Sequence edits to an antibody Fv at the helical face of a winged helix-turn-helix transcriptional regulator

The target was a winged helix-turn-helix transcriptional regulator from the Terrabacteria group, a member of a broad family of DNA-binding proteins; the sequence shown may be one domain of it.
Target sequence: MPKRQDDVLSGVLNDVLADKIIEVIQNDPKITQVELVKILNIPYRSLQRKMDEMKDSGRIERIGGKRYGHWKINE
Starting antibody Fv, heavy and light chains: VH: EVQLVESGGGLVQPGGSLRLSCAASGFIILINDVHWVRQSPGKGLEWVARILAIPRLIRYADSVKGRFTISADTSKNTAYLQMNSLRAEDTAIYYCSRQPRGPNPYLDYWGQGTLVTVSS VL: DIQMTQSPILLSASVGDRVTITCRASQDINNRLAWYQQRTNGSPRLLIYSASNLQSGVPSRFSGSRSGTDFTLTISSLQPEDIADYYCQQYDKWPLTFGAGTKVEIK

This is the structural model for those sequences.
Amino acid sequence: MPKRQDDVLSGVLNDVLADKIIEVIQNDPKITQVELVKILNIPYRSLQRKMDEMKDSGRIERIGGKRYGHWKINE
Amino acid sequence: EVQLVESGGGLVQPGGSLRLSCAASGFIILINDVHWVRQSPGKGLEWVARILAIPRLIRYADSVKGRFTISADTSKNTAYLQMNSLRAEDTAIYYCSRQPRGPNPYLDYWGQGTLVTVSS
Amino acid sequence: DIQMTQSPILLSASVGDRVTITCRASQDINNRLAWYQQRTNGSPRLLIYSASNLQSGVPSRFSGSRSGTDFTLTISSLQPEDIADYYCQQYDKWPLTFGAGTKVEIK
Repeated sequence: MPKRQDDVLSGVLNDVLADKIIEVIQNDPKITQVELVKILNIPYRSLQRKMDEMKDSGRIERIGGKRYGHWKINE
Repeated sequence: EVQLVESGGGLVQPGGSLRLSCAASGFIILINDVHWVRQSPGKGLEWVARILAIPRLIRYADSVKGRFTISADTSKNTAYLQMNSLRAEDTAIYYCSRQPRGPNPYLDYWGQGTLVTVSS
Repeated sequence: DIQMTQSPILLSASVGDRVTITCRASQDINNRLAWYQQRTNGSPRLLIYSASNLQSGVPSRFSGSRSGTDFTLTISSLQPEDIADYYCQQYDKWPLTFGAGTKVEIK
């Protein structure tokens, strides 16, 4: 049963992380990934990987360039 | 079945300290944000602080930053608000409340509140 | 901080009346607005989230709508148990902010 609980908890924690990325972006659409790492207090590569997943799935997208653009949340 | 129960309010002199507790049942505070919101005749409803355990996210209203500390004991499913350097304007009913899982901090369950009176 | 301006401060109406409470945000908050009811000696109770979504267990006579930065809570047919204070809350930006409230009473 530990494996089943671990799988459920891991899935829930992944969902929670995605939700909090969206919460922060909603509050500050121009936020950088460096700033987001500081707010969420997670490793940079973990954030980068998660945001790439969210971009690939269409939940978020980058509008404009990396430097002066902003994040858009697709509902 | 979701319940939040605040405790620890009371009468305290300015400059004093109090610790409020928020015992949660029917949900897990490990993965749900818990908020403190206070209500006074002068200022109405005022958001005070938020904690989420995982990821660890803590945020304070400017009016309490540096004086109040929000914390959680996930093993007891209980959140706390340590209030130091209390002022008369901190007098209020303090509610704890739950943010449902998701990106949106609206507050779907509230406790009964605990009264904090700061008076000489 | 985003200011939420509620009107009216006091609303007197008869049982069965259609009651409308408004809340205006000081800037665009999208649909990120919630409505709460607080009865005398009670705690706030969530009625509406995302401007128009009815919370589970809330009677269908309650509804919410948005026009730009103006938000409306409507009670289609006022009941005696609806005597309460009503508050809006924005959750688009930190800090979360509330309106000053609307007291609804039966005349």

All structures and binding outcomes described here were predicted by computer, and none was measured. Residues were numbered sequentially along each chain as shown, not by an antibody numbering scheme.

The site on the target was mostly helical. It combined a greasy strip (V12, L13, V16, L17) with a charged and polar stretch (D19, K20, E23, Q26, N27) and a hydrophobic edge running from I39 and L40 into the loop residues N41 and I42. In the starting model, the heavy chain covered most of this surface. Heavy D33 formed a salt bridge with target K20, and heavy R50 formed one with target E23. Heavy L52, P55 and L57 lay against K20, with L57 also reaching I39 and L40, while heavy I54 sat on L13. From CDR-H3, heavy Q99 hydrogen-bonded to E23, the backbone of heavy G102 hydrogen-bonded to K20, and heavy P103 rested on D19, I22 and E23. The light chain held the far end, where R32 met Q26 and both K93 and W94 met N27. Each mutant below was compared with the incumbent, the best design up to that point.

The first mutant carried heavy P55R in CDR-H2, and it was computed to be strongly unfavorable. P55 had rested against target K20. The model gave no reliable placement for R55, so its new contacts could not be read. A likely reason is charge, since the edit brought a positive side chain to a spot beside a lysine. The starting design remained the incumbent.

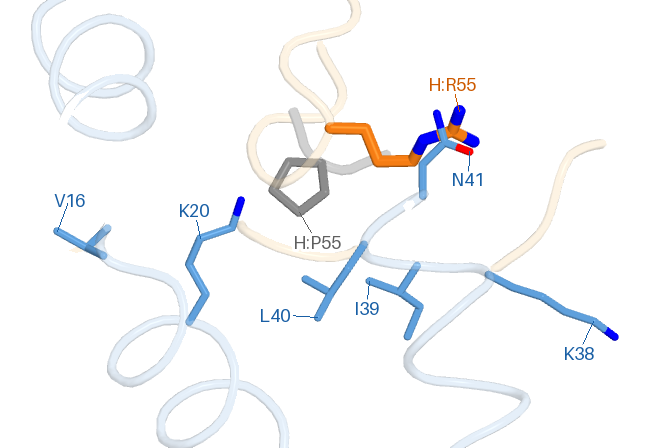
Heavy P55R, with the old side chain in gray, the new one in orange and target residues V16, K20, K38, I39, L40 and N41 in blue. Here and below, any dashes link polar atoms that lie close in one sampled model; only those that persist from model to model count as bonds in the text.

The next mutant tested heavy P55F at the same position, and computed binding went up. Where P55 had touched only K20, F55 spread over V16, L17, K20 and I42, and its backbone hydrogen-bonded to N41. The backbone of heavy G102 also gained a hydrogen bond to D19. The larger aromatic ring probably suited this spot because it could cover hydrophobic surface that proline left open. P55F was carried forward as the new incumbent.

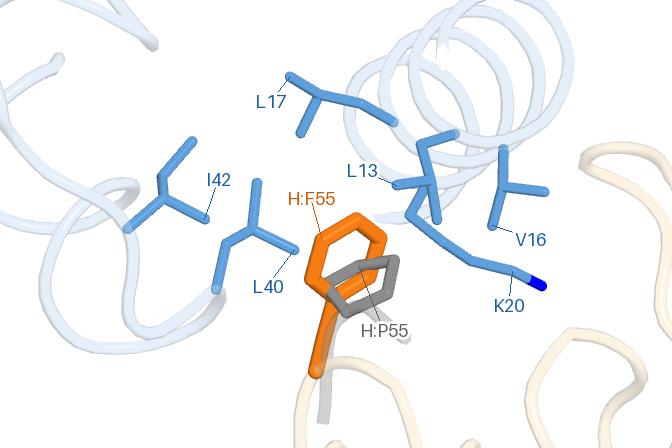
Heavy P55F beside target residues L13, V16, L17, K20, L40 and I42.

Heavy D33I in CDR-H1 and heavy P103K in CDR-H3 were then combined, and predicted affinity fell sharply. D33 had paired with target K20, although it also lay near the like-charged E23; P103 had rested on D19, I22 and E23. Neither new side chain was placed with confidence. Isoleucine cannot form a salt bridge with K20, which may account for part of the loss, but the edits were not separated. The incumbent was unchanged.

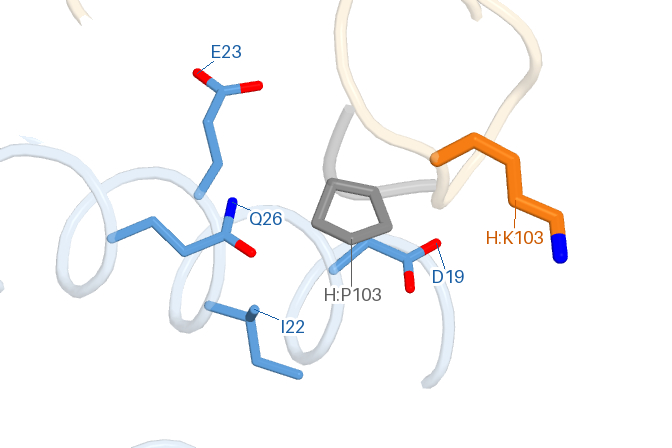
Heavy P103K, laid onto the earlier design's pose, with target residues D19, I22, E23 and Q26.

Light R32M, in CDR-L1, left computed binding about level. R32 had hydrogen-bonded to and lain against target Q26, and had formed a salt bridge with E75, the last target residue shown. M32 made no steady contact. The arginine's visible interactions therefore seem to have contributed little to the prediction, perhaps because they were offset by costs the contacts do not show. The incumbent kept R32.

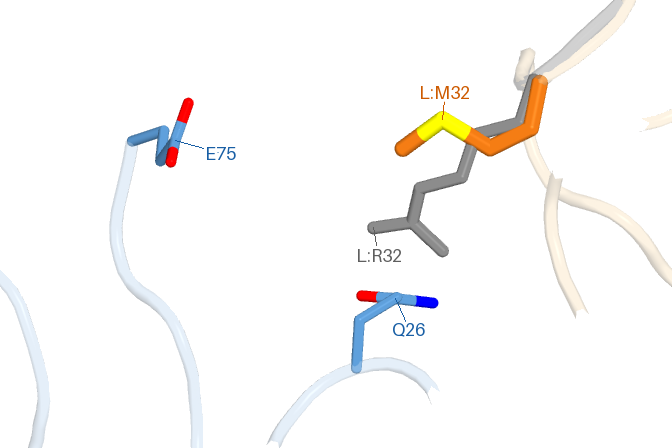
Light R32M with target residues Q26 and E75.

Heavy L52M and heavy G102E came together in the following mutant, which was computed to be strongly unfavorable. M52 still lay against K20, much as L52 had. E102, by contrast, lost the backbone hydrogen bonds that G102 had made to D19 and K20, keeping only slight contact with both, and light W94 lost its backbone hydrogen bond to N27. Glutamate is far bulkier than glycine and shares D19's negative charge, so G102E is the likelier culprit, though neither edit was tested alone. The incumbent stood.

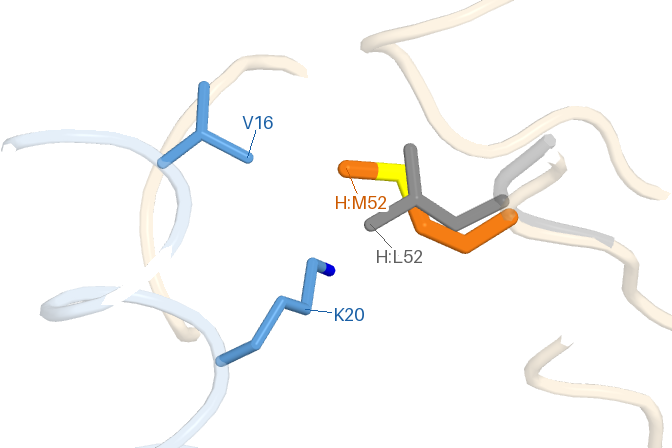
Heavy L52M with target residues V16 and K20.

Heavy F55L was paired with light K93Q, in CDR-L3, and predicted affinity barely moved. L55 kept V16, K20 and the backbone hydrogen bond to N41, but gave up L17 and I42. Q93 lost the side-chain hydrogen bond that K93 had made to the backbone of Q26, and retained only faint contact with Q26 and N27. New hydrogen bonds appeared elsewhere, from the backbone of heavy R56 to N41 and from heavy N104 to Q26. These may have balanced the losses. F55 and K93 stayed in the incumbent.

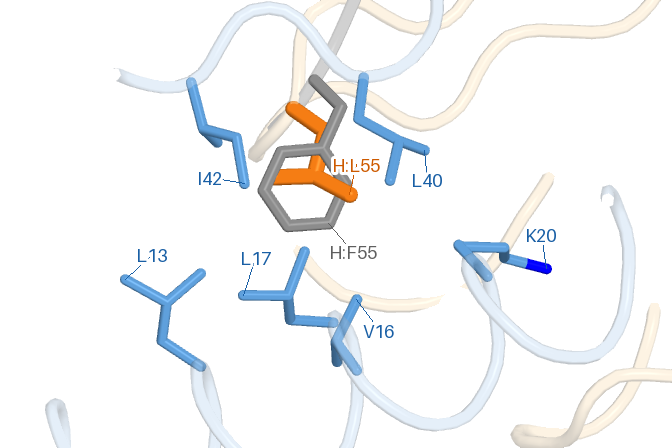
Heavy F55L with target residues L13, V16, L17, K20, L40 and I42.

Heavy L57F in CDR-H2 was joined to heavy R101G in CDR-H3, with essentially no change in computed binding. L57 had covered K20 and I39; F57 covered these plus V24 and L40. R101 had only grazed V12, D15, V16 and D19, and G101 kept just a trace of D19. Backbone hydrogen bonds were gained from heavy R56 to N41 and from heavy P103 to Q26, but the one from G102 to K20 was lost. That loss may have offset the wider aromatic contact. The incumbent was retained.

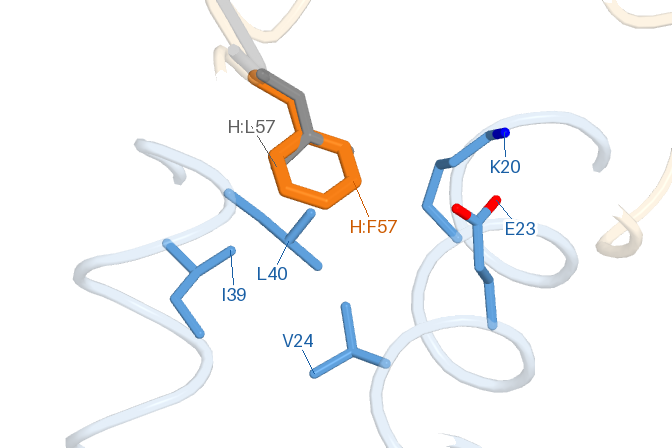
Heavy L57F with target residues K20, E23, V24, I39 and L40.

Heavy L57P, tested alone, was computed to be unfavorable. P57 only grazed I39 and no longer covered K20, and neighboring heavy F55 also lost its packing against K20. Heavy I31 gained contact with V16, which evidently did not compensate. Proline is smaller than leucine and probably could not fill the space between K20 and I39. L57 remained in the incumbent.

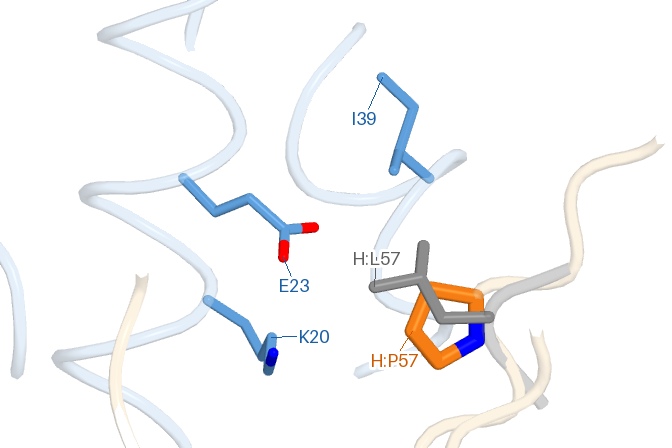
Heavy L57P with target residues K20, E23 and I39.

With heavy F55S and light R32E together, computed binding went down by a large margin. F55 had covered V16, L17, K20 and I42, while R32 had engaged Q26 and E75. Neither replacement was positioned reliably. Serine is too small and polar to replace the phenylalanine's hydrophobic cover, and glutamate would put a negative charge near E75; either could have hurt, and the pair does not show which did. The incumbent was not replaced.

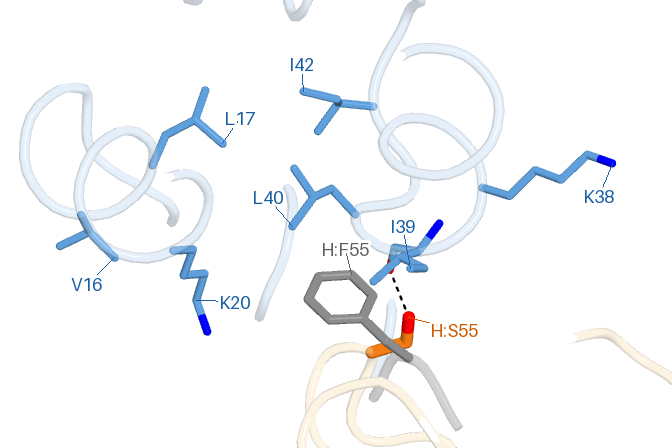
Heavy F55S with target residues V16, L17, K20, K38, I39, L40 and I42.

Heavy I31Y, in CDR-H1, and light R32Y were combined next, and predicted affinity fell. Y31 lay more firmly on V12 than I31 had, but no longer grazed L13 or V16. Y32 kept the hydrogen bond and packing with Q26 and lost the salt bridge with E75. Heavy F55 also gained L13, and light Y91 gained a backbone hydrogen bond to Q26. On balance these contacts do not explain the drop. The incumbent was kept.

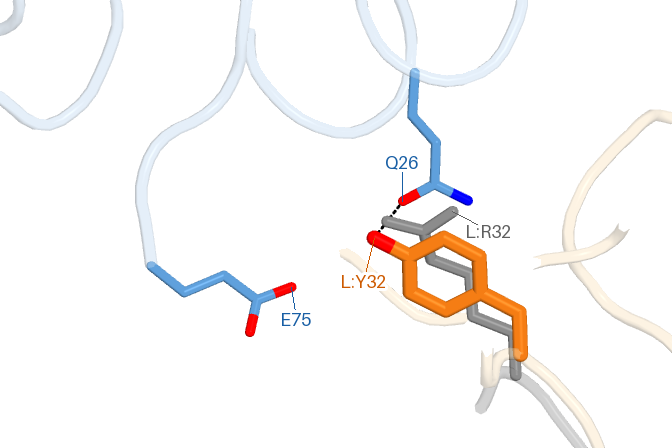
Light R32Y with target residues Q26 and E75.

Heavy R56T, in CDR-H2, and heavy R101Y, in CDR-H3, gave a mutant computed to be strongly unfavorable. R56 had only grazed N41, and T56 made no steady contact. Y101 settled on V16 where R101 had made only light contacts, yet the backbone hydrogen bond from G102 to K20 disappeared and P103 lost E23. The bulky ring may have disturbed its CDR-H3 neighbors, but the pairing leaves this unproven. Both arginines stayed.

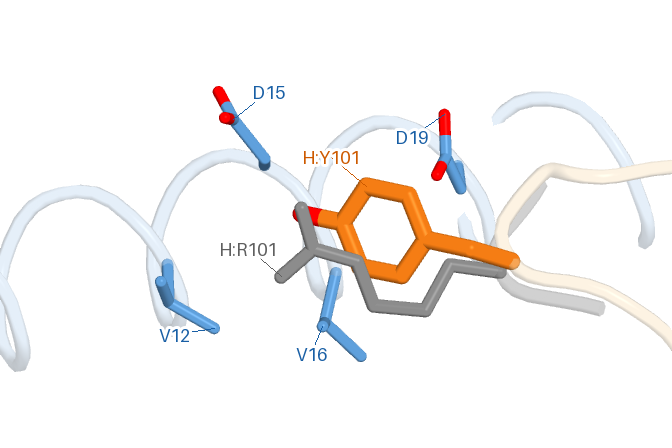
Heavy R101Y with target residues V12, D15, V16 and D19.

Heavy R56H on its own was computed to be neutral. H56 grazed N41 just as R56 had, and no other contact changed. A side chain with so little hold on the target probably had little to lose. R56 stayed in the incumbent.

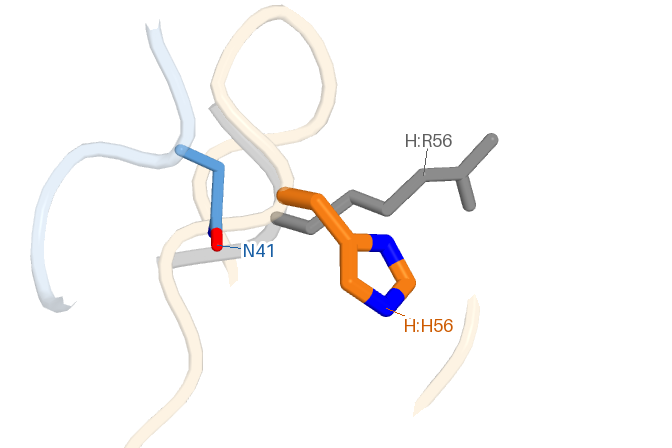
Heavy R56H with target residue N41.

Heavy R50P in CDR-H2 and light R32W were introduced together, and computed binding dropped steeply. R50 had formed a salt bridge with E23 despite lying near the like-charged K20, and R32 had engaged Q26 and E75. Neither proline nor tryptophan was placed with confidence. Proline carries no charge to pair with E23, which plausibly contributed, but the share owed to each edit is unknown. The incumbent held.

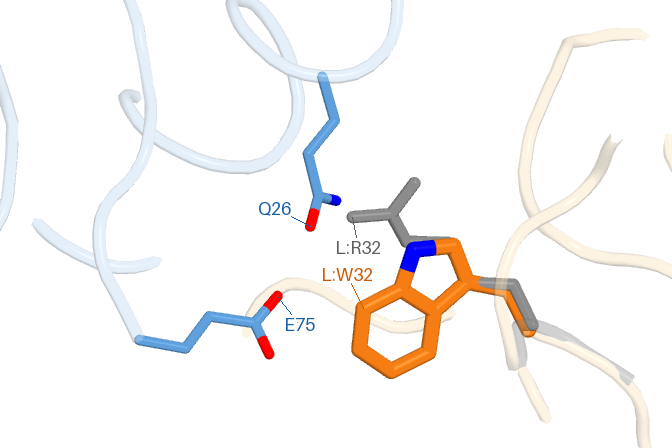
Light R32W, laid onto the earlier design's pose, with target residues Q26 and E75.

Light R32M returned, this time with light D92L in CDR-L3, and predicted affinity rose. M32 now lay on Q26, though without R32's hydrogen bond to it or salt bridge with E75. L92 also covered Q26, where D92 had only grazed N27. Heavy N104 gained a hydrogen bond to Q26, and the side chain of light K93 moved its hydrogen bond from the backbone of Q26 to that of N27. Since R32M alone had been neutral, the gain seems to have needed D92L, perhaps because the two hydrophobic side chains covered Q26 together; D92L was not tested alone. Both edits entered the new incumbent.

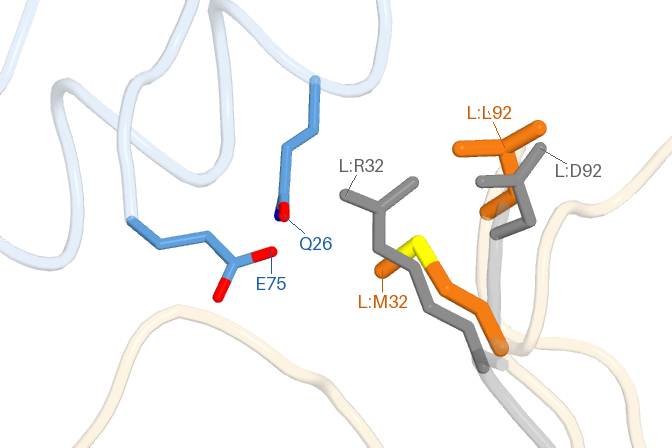
Light R32M and D92L with target residues Q26 and E75.

Heavy I28D, in CDR-H1, made no real difference to computed binding. Neither I28 nor D28 had a steady contact with the target, so even a change from greasy to charged probably had nothing nearby to act on. The incumbent kept I28.

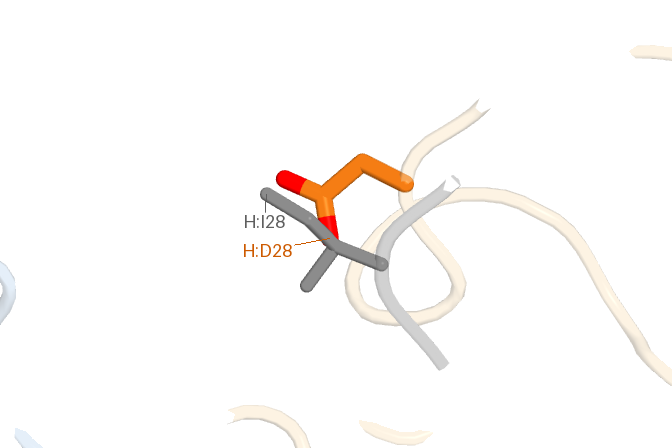
Heavy I28D, with no target residue close enough to be drawn.

Light S52N, in CDR-L2, was likewise computed to be neutral. Both side chains lay away from the target, and the exchange of one small polar residue for another gave the interface little to respond to. S52 was retained.

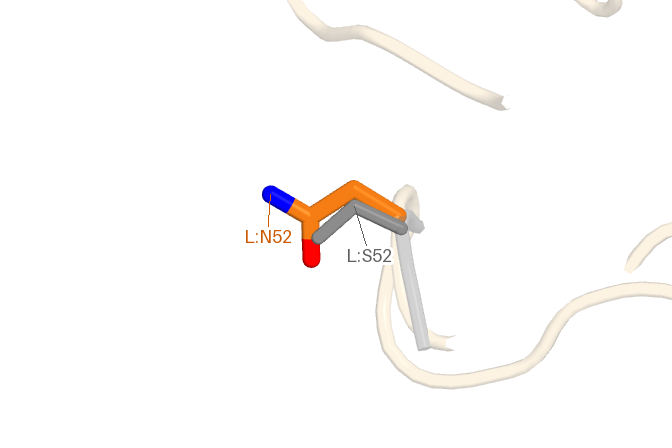
Light S52N, with no target residue close enough to be drawn.

Heavy L57Y was then tested, and computed binding went up. L57 had covered K20, I39 and L40; Y57 held all of these, added V24 and formed a hydrogen bond to E23. Heavy F55 also gained L40, and heavy P105 gained E23. Tyrosine probably worked here because it pairs an aromatic ring with a polar hydroxyl group, at a place where hydrophobic surface borders a glutamate. L57Y was carried forward.

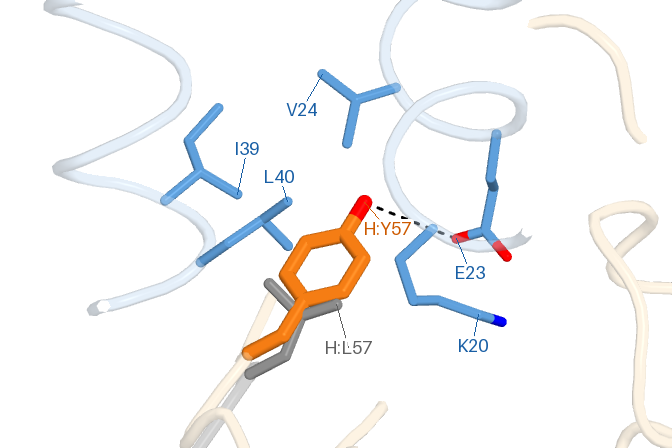
Heavy L57Y with target residues K20, E23, V24, I39 and L40.

That mutant was the overall best. It carried heavy P55F and L57Y with light R32M and D92L, and was computed to be far more favorable than the starting design.
Final antibody Fv, heavy and light chains: VH: EVQLVESGGGLVQPGGSLRLSCAASGFIILINDVHWVRQSPGKGLEWVARILAIFRYIRYADSVKGRFTISADTSKNTAYLQMNSLRAEDTAIYYCSRQPRGPNPYLDYWGQGTLVTVSS VL: DIQMTQSPILLSASVGDRVTITCRASQDINNMLAWYQQRTNGSPRLLIYSASNLQSGVPSRFSGSRSGTDFTLTISSLQPEDIADYYCQQYLKWPLTFGAGTKVEIK

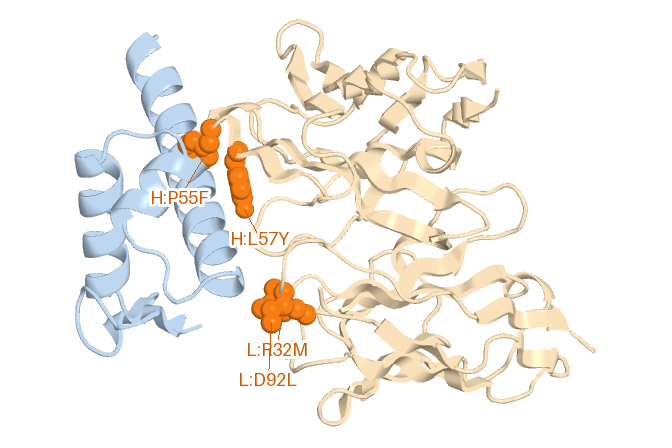
The whole final complex, with the target in pale blue, the binder in pale orange and the side chains that differ from the start as orange spheres.

Taken together, the predictions favor a binder that covers the hydrophobic surface around target K20 while answering the charges beside it. Heavy 55 should be hydrophobic, preferably phenylalanine, over V16, L17, L40 and I42. Leucine held level there alongside a second edit, arginine was strongly unfavorable, and serine appeared only in a poor pair. Heavy 57 favors tyrosine, which reaches K20, V24, I39 and L40 as well as E23; phenylalanine was neutral in a pair, and proline is best avoided.

Keeping heavy D33 opposite K20 and heavy R50 opposite E23 is the cautious choice, since mutants that lost either charge fell sharply, though always with another edit present. The same caution applies to G102, whose backbone bonds to D19 and K20, and to P103, which lies on D19, I22 and E23. Tyrosine at heavy 101 also appeared only in a poor pair.

At the light-chain end, methionine at 32 with leucine at 92 is favored over Q26, while methionine alone was neutral. Glutamate, tyrosine and tryptophan at light 32 occurred only in losing pairs, so their own effects remain open. Heavy 28 and light 52, which sit away from the target, offered no predicted gain from the edits tried, and histidine at heavy 56 was equally neutral.